# Side-chain changes in a minibinder against a bacterial CBS domain-containing protein

The binder covered a mostly helical surface of its target, a bacterial CBS domain-containing protein, where exposed hydrophobic side chains lay alongside acidic and basic ones.

Target sequence: MESLKVKDYMNARPVTFDPDMSLSQALDKLLTAKQIGGPVINETKKVVGFLSEQDMIHKLLKVGYYCQDTHTVGECMRQDVLTVSPDDSIIELAEVMTGQKPKIYPVVDPETKRLMGVITRRDVLTAISNQIVDCFKHPV

Starting minibinder, 65 residues: PPPPLFSLRTIRITFALVMDAIADGDEEAKRILRRFRRVLAEHLGYSEEEIDELEAEGQGHASDY

In silico complex, binder last:
Amino acid sequence: MESLKVKDYMNARPVTFDPDMSLSQALDKLLTAKQIGGPVINETKKVVGFLSEQDMIHKLLKVGYYCQDTHTVGECMRQDVLTVSPDDSIIELAEVMTGQKPKIYPVVDPETKRLMGVITRRDVLTAISNQIVDCFKHPV
Amino acid sequence: PPPPLFSLRTIRITFALVMDAIADGDEEAKRILRRFRRVLAEHLGYSEEEIDELEAEGQGHASDY
């Protein structure tokens, strides 16, 4: 029951970016997918950064509201990325998320360090909500 | 009582996370809160006062700081 795992609730096909992608291209990708952020990955699918919708909006406001696309994902991404593993506990992650911590985490294979998905606060809340329904709709 | 009960720790974490999401404008989190409050009252025996206290605790510092 409290053994809900990240891998069972993560988005295994998130929108991702590469460091050379233009910032406007990345923003369009995020908005189309309705994602609040996404991992930046290299050629071997290892996480090298993270780009959030808020960080992109802040950057665009700072450099002005021009149609000219002069910045890349690599220039704007955060490089100090907190990640989780597929077998991590949903409840333990929920506790981590309640502070001044990220609300979306790349899920990374602990052996290969390759991206496996992303998990958001919404995903964690959905997992908890589904467990509630399962416990009281179908008691064991 | 049913075997799969939420511990008080899990309840507190859930309130903290759902209130954090509501504060950030997550509308689905509001529906999750209503469902969770209903379960606490109807299935786990919490009073409305106890649930209100847990919700306020999950909001962090309520109006009393």

At the start, the binder's first helix lay against target A94, E95, T98 and L125, and its second against target L125, S129, I132 and F136. All structures and binding changes described here were predicted by computation, and none was measured.

## Mutant 1: A to Q at position 21

Carrying A to Q at position 21, the binder was predicted to bind less well than the starting sequence, which remained the working design. In the first helix, A21 had rested against target R121. Glutamine hydrogen-bonded to that arginine and reached target R122 and L125, but binder L17 lost target V124, and the salt bridge to target K103 passed from binder D20 to D24. The longer side chain may have unsettled its neighbours.

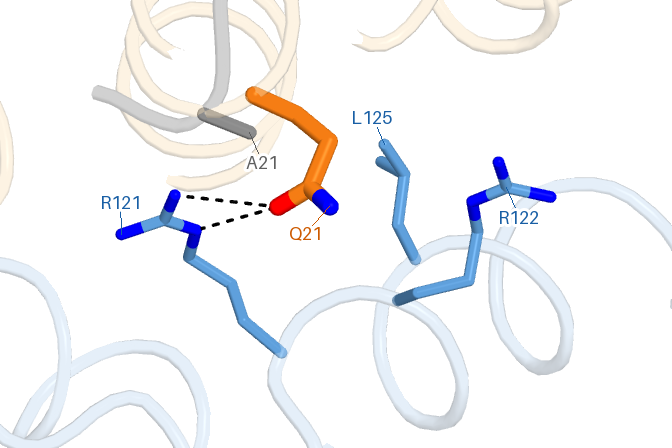
A to Q at position 21, with the old side chain in gray, the new one in orange and target R121, R122 and L125 in blue. These views use one predicted model apiece and draw its polar contacts as dashes; a bond that most other predictions lack is treated as absent in the text.

## Mutant 2: P to G at position 4, R to G at position 9, L to I at position 44

The variant with glycines at positions 4 and 9 and isoleucine at 44 was expected to bind less strongly than the working design. Losing R9 removed the first helix's salt bridges to target E92 and E95, I44 only grazed target F136 where leucine had packed, and the binder shifted. Loop position 4 had no lasting contact either way. The lost charge pairs were a plausible cause, though no change was tested alone.

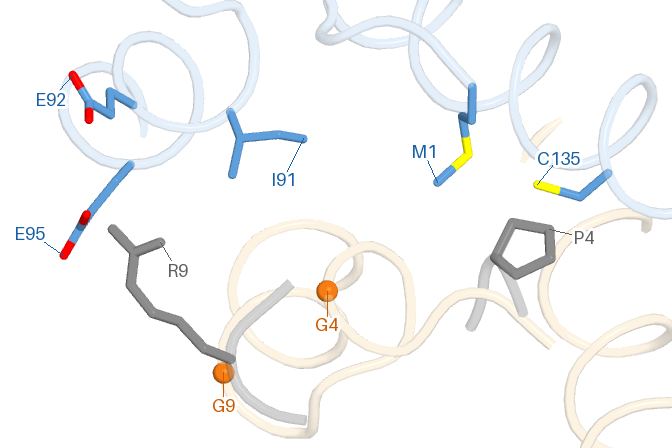
R to G at position 9 and P to G at position 4, with target M1, I91, E92, E95 and C135.

## Mutant 3: L to S at position 17, F to Y at position 36, V to L at position 39

Relative to the working design, these three changes made the modelled interaction neither clearly stronger nor weaker, and they were not kept. Binder L17 had nestled among target A94, M97, T98, R121, V124 and L125, a patch that serine hardly reached. In the second helix, Y36 still met target I132, while L39 kept target I132 and F136 and added C135. The binder also moved, so new contacts may have offset the missing leucine.

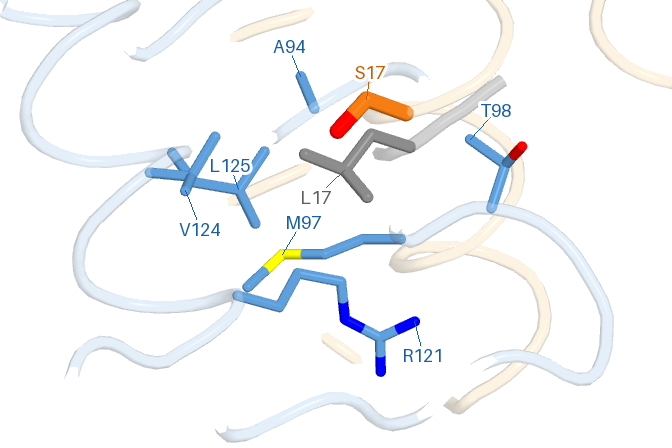
L to S at position 17, with target A94, M97, T98, R121, V124 and L125.

## Mutant 4: T to I at position 14

With T to I at position 14, the binder outperformed the working design in predicted binding. Threonine, in the first helix, had only brushed target I128, whereas isoleucine packed against it. Both residues are beta-branched, but isoleucine is longer and has no hydroxyl, which probably suited this nonpolar neighbour. The change was carried forward, although binder F6 and V39 lost contact with target I132.

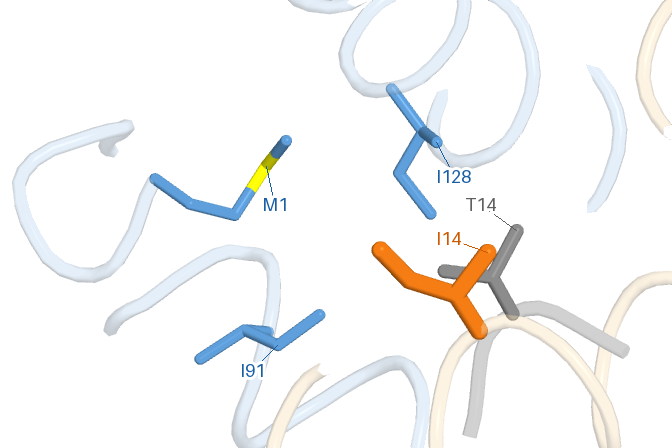
T to I at position 14, with target M1, I91 and I128.

## Mutant 5: L to I at position 5, T to M at position 10, H to T at position 43

Carrying these three changes, the binder was severely impaired in computed binding compared with the working design. Loop residue 5 left target C135 for M1, I91, I128 and Q131. Binder M10 stayed on target I91 without threonine's hydrogen bond to target E2, and binder T43 stayed on target F136 without histidine's bond to the C135 backbone. The binder shifted and its R9 lost target E92, so the added packing perhaps came at the cost of polar pairings.

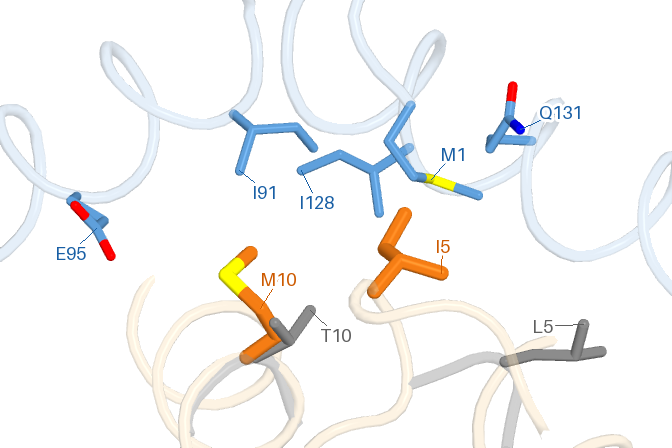
L to I at position 5 and T to M at position 10, with the old binder laid onto the new pose beside target M1, I91, I128 and Q131.

## Mutant 6: I to E at position 14, D to E at position 24, R to M at position 38

This triple variant was predicted to bind far less strongly than the working design. Binder E14 put a carboxylate against target L125 and I128, binder E24 kept the salt bridge to target R121 but not the packing, and binder M38 lost arginine's contact with target F136. The pose moved too. Burying charge against hydrocarbon is costly, which made position 14 the likeliest culprit, though it was not isolated.

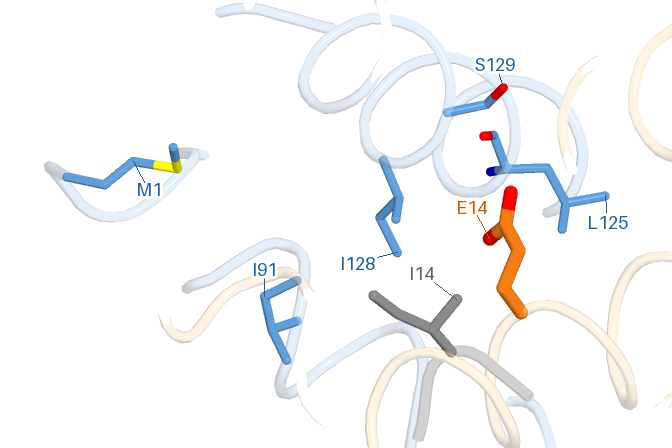
I to E at position 14, with target I91, L125, I128 and S129.

## Mutant 7: H to Y at position 43

Relative to the working design, H to Y at position 43 left the predicted interaction about as strong, and it was not adopted. This second-helix histidine had touched target F136 and hydrogen-bonded to the backbone of target C135. Tyrosine packed against both, apparently an even trade of a polar contact for a larger ring.

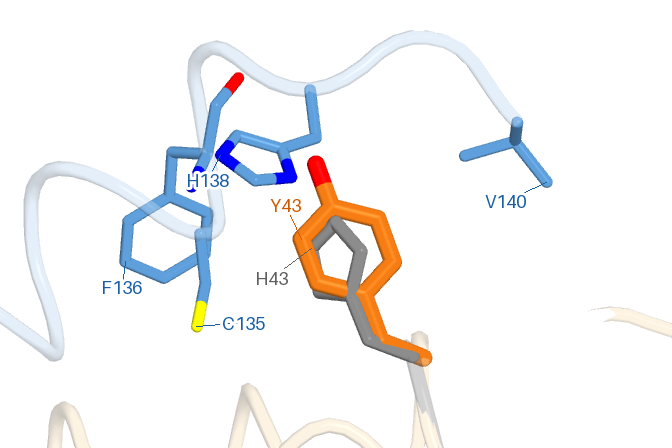
H to Y at position 43, with target C135, F136, H138 and V140.

## Mutant 8: I to A at position 11, L to F at position 44, Y to N at position 65

The binder with these three changes surpassed the working design in modelled binding, and all three were carried forward. Binder L44 had by then no stable contact, whereas the larger phenylalanine reached target C135. Terminal N65 came lightly against target G99 and Q100, which tyrosine had not engaged, and position 11 stayed out of contact. Binder V39 regained target I132, while T10 lost its hydrogen bond to target E2. The new ring offered a ready explanation, but credit belonged to the set.

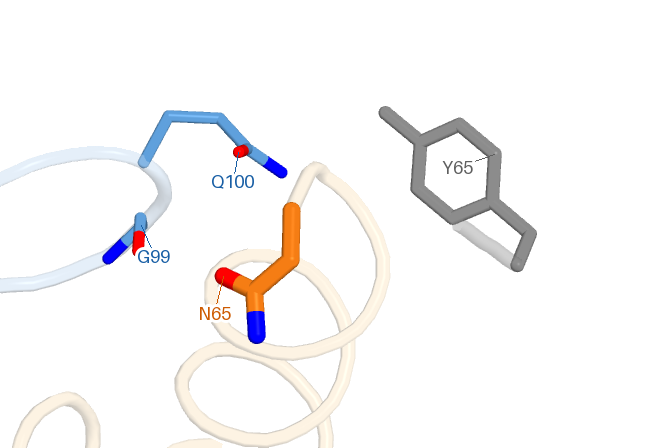
Y to N at position 65, with the old binder laid onto the new pose beside target G99 and Q100.

## Mutant 9: Q to E at position 59

Carrying Q to E at position 59, the binder was essentially unchanged in predicted binding, so the working design stood. Neither residue at this third-helix site made lasting contact with the target, which probably explained why the added charge mattered little.

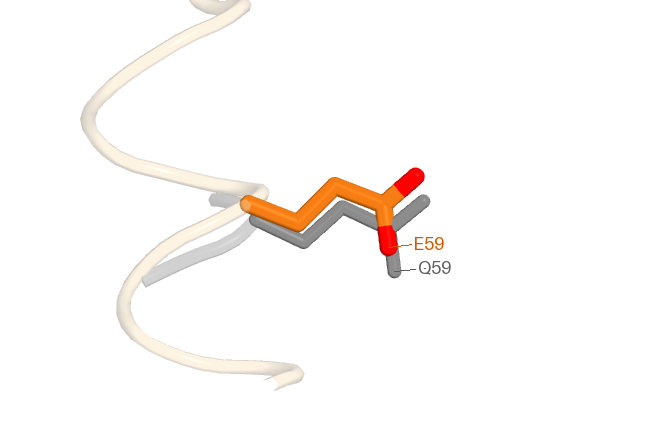
Q to E at position 59, with no target residue close enough to be drawn.

## Mutant 10: R to E at position 31, I to V at position 32, F to A at position 36

The variant with these second-helix changes was expected to bind less strongly than the working design. Binder I32 had packed against target L125 and S129, and binder F36 against target I132, but their smaller replacements only skimmed that surface. Position 31 had no steady partner before or after, and binder F44 lost target C135. Thinner hydrophobic packing seemed to outweigh binder R35's new contacts with target S129 and V133.

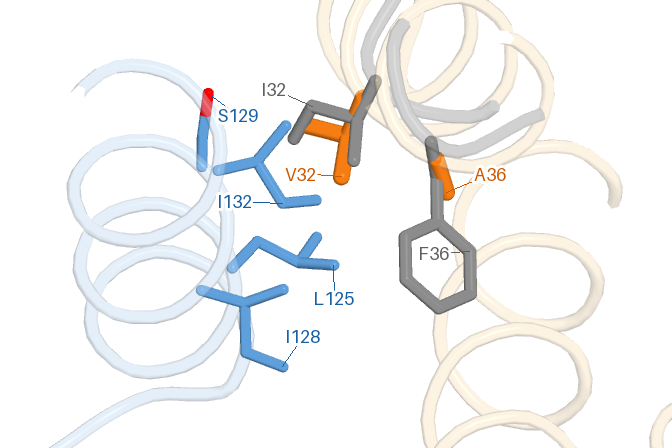
I to V at position 32 and F to A at position 36, with target L125, I128, S129 and I132.

## Mutant 11: A to W at position 21

Relative to the working design, A to W at position 21 made the computed interaction much weaker. Alanine had sat against target R121, and the tryptophan mutant could not be placed reliably, so its contacts were unknown. Together with the earlier glutamine, this suggested a site with little spare room.

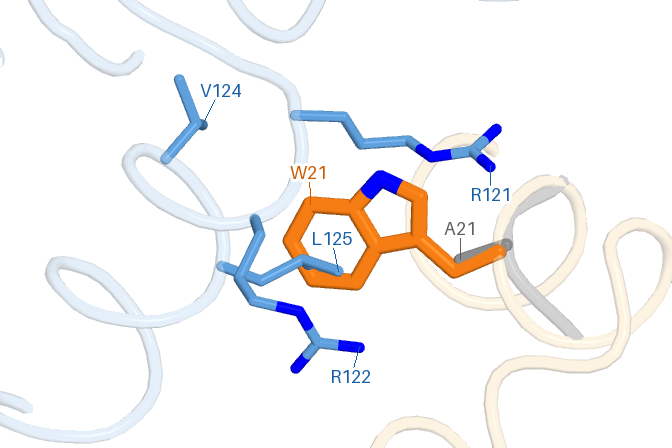
A to W at position 21, with the variant laid onto the earlier design's pose beside target R121, R122, V124 and L125.

## Mutant 12: L to E at position 5

With L to E at position 5, the binder fell short of the working design in predicted binding. The loop leucine had leaned on target M1, while glutamate made only glancing contact with target M1, E2, S3 and Q131. Binder V39 also lost target C135. Reduced nonpolar packing, and perhaps repulsion from target E2, could account for the drop.

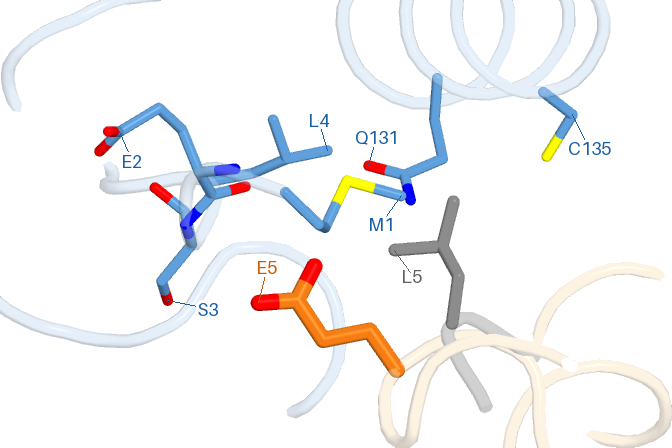
L to E at position 5, with target M1, E2, S3 and Q131.

## Mutant 13: I to V at position 13

Carrying I to V at position 13, the binder was impaired in modelled binding compared with the working design. This first-helix isoleucine had spanned target I91, A94 and E95. Valine, one carbon smaller, kept the last two but no longer reached I91, suggesting that the extra hydrophobic reach mattered.

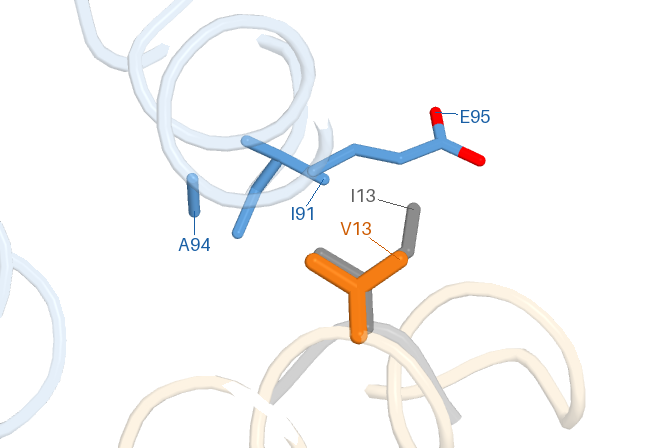
I to V at position 13, with target I91, A94 and E95.

## Mutant 14: S to P at position 7

The variant with S to P at position 7 was predicted to bind less strongly than the working design. Neither loop residue held a steady contact with the target, so the contacts did not explain the result. Proline may have restricted the backbone leading into the first helix.

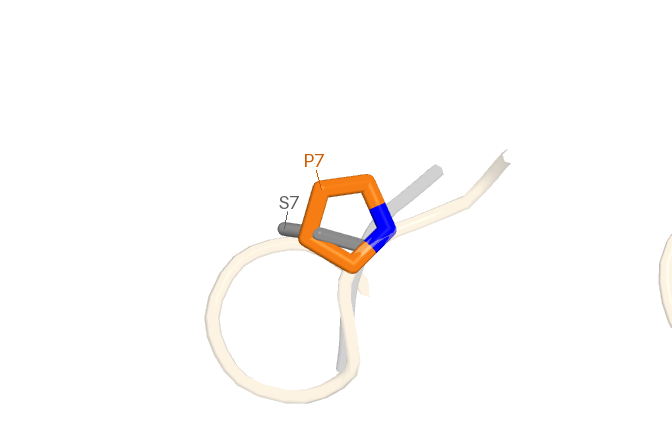
S to P at position 7, with no target residue near enough to be drawn.

## Mutant 15: R to K at position 35

Relative to the working design, R to K at position 35 weakened the computed interaction. The second-helix arginine had lightly touched target I132, V133 and F136. Lysine settled onto I132, but binder V39 lost that same residue and binder F44 lost target C135. With the charge preserved, the cost may have come from disturbed packing further along the helix.

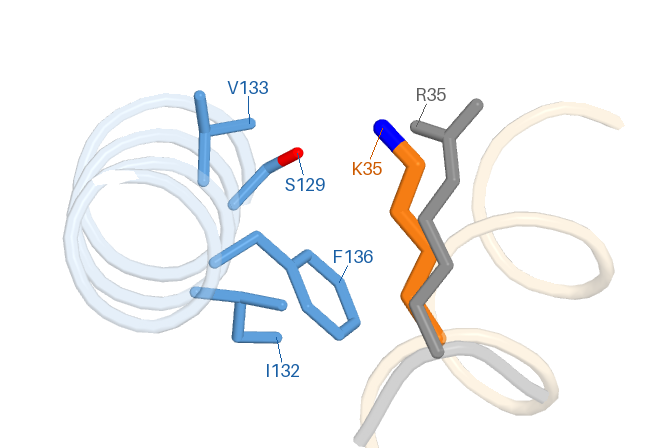
R to K at position 35, with target S129, I132, V133 and F136.

## Mutant 16: F to V at position 6, I to W at position 13, N to Q at position 65

The binder with these three changes lagged far behind the working design in predicted binding. Binder F6 had covered target M1, Q131 and I132, binder I13 had met target I91, A94 and E95, and binder N65 had grazed target G99 and Q100. No trustworthy arrangement emerged for the mutant. Crowding by tryptophan and loss of the loop's aromatic ring were both possible causes.

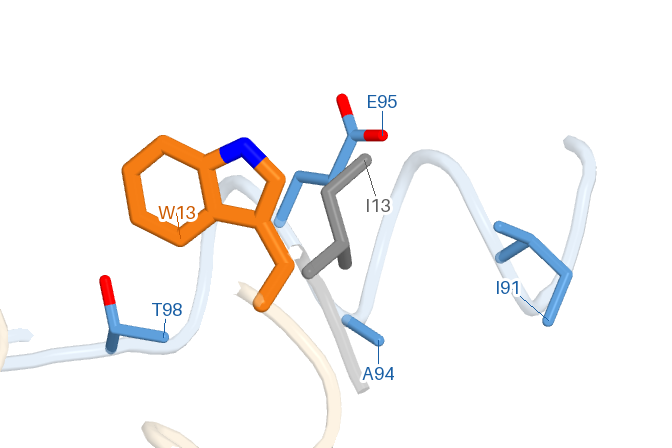
I to W at position 13, with target I91, A94, E95 and T98.

## Mutant 17: I to N at position 13

Carrying I to N at position 13, the binder was greatly impaired in predicted binding compared with the working design. Its position on the target became too uncertain to assign contacts. Asparagine is near isoleucine in size, but its polar amide was probably a poor substitute against target I91, A94 and the aliphatic part of E95.

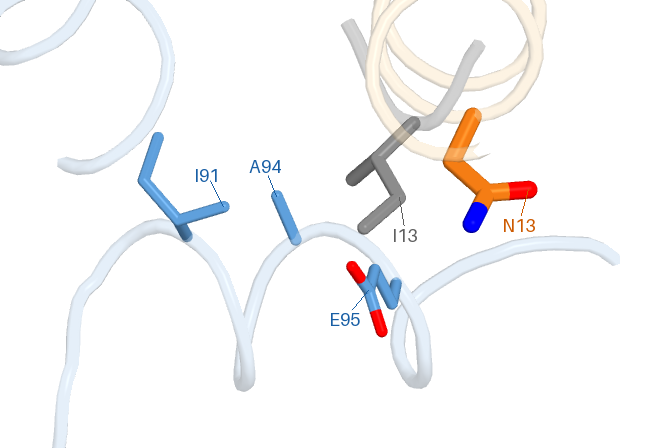
I to N at position 13, with target I91, A94 and E95.

## The final design and what the target wants

The best design was mutant 8, predicted to bind far better than the start. It combined T to I at position 14 with I to A at position 11, L to F at position 44 and Y to N at position 65.

Final sequence: PPPPLFSLRTARIIFALVMDAIADGDEEAKRILRRFRRVLAEHFGYSEEEIDELEAEGQGHASDN

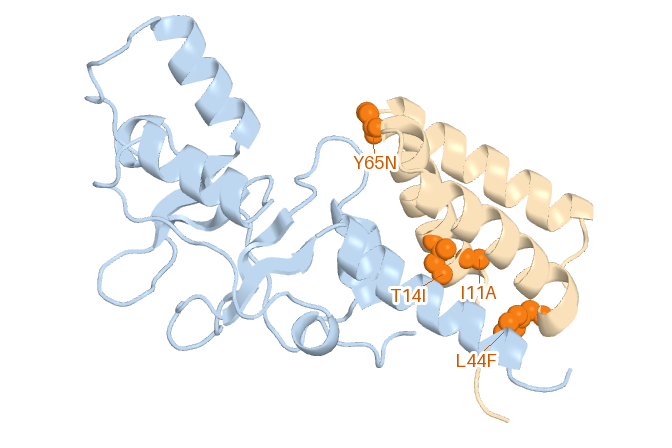
The whole final complex, with the target in pale blue, the binder in pale orange and side chains that differ from the start as orange spheres.

The predictions favored medium-sized hydrophobic side chains on the binder's first helix, most clearly isoleucine at 13, against target I91, A94 and E95, and at 14, against target I91 and I128. Binder L17 packed broadly, though serine was tolerated there alongside two other changes. Position 21 did best as a small alanine. Binder R9 paired with target E92 and E95, while binder D20, D24 and D26 met the target's basic patch of K103, R121 and R122, although none of these charges was tested alone.

The favored design also covered the target helix from L125 to F136 with binder I32, F36, V39 and F44, and target M1 with binder L5 and F6. Position 43 accepted histidine or tyrosine, and 35 preferred arginine to lysine. The predictions argued against bulk at 21, a shorter or polar residue at 13, glutamate at 5 and proline at 7. Less certainly, since these came in combinations, they disfavored glycine at 9, tryptophan at 13, negative charge at 14 and smaller side chains at 32 and 36.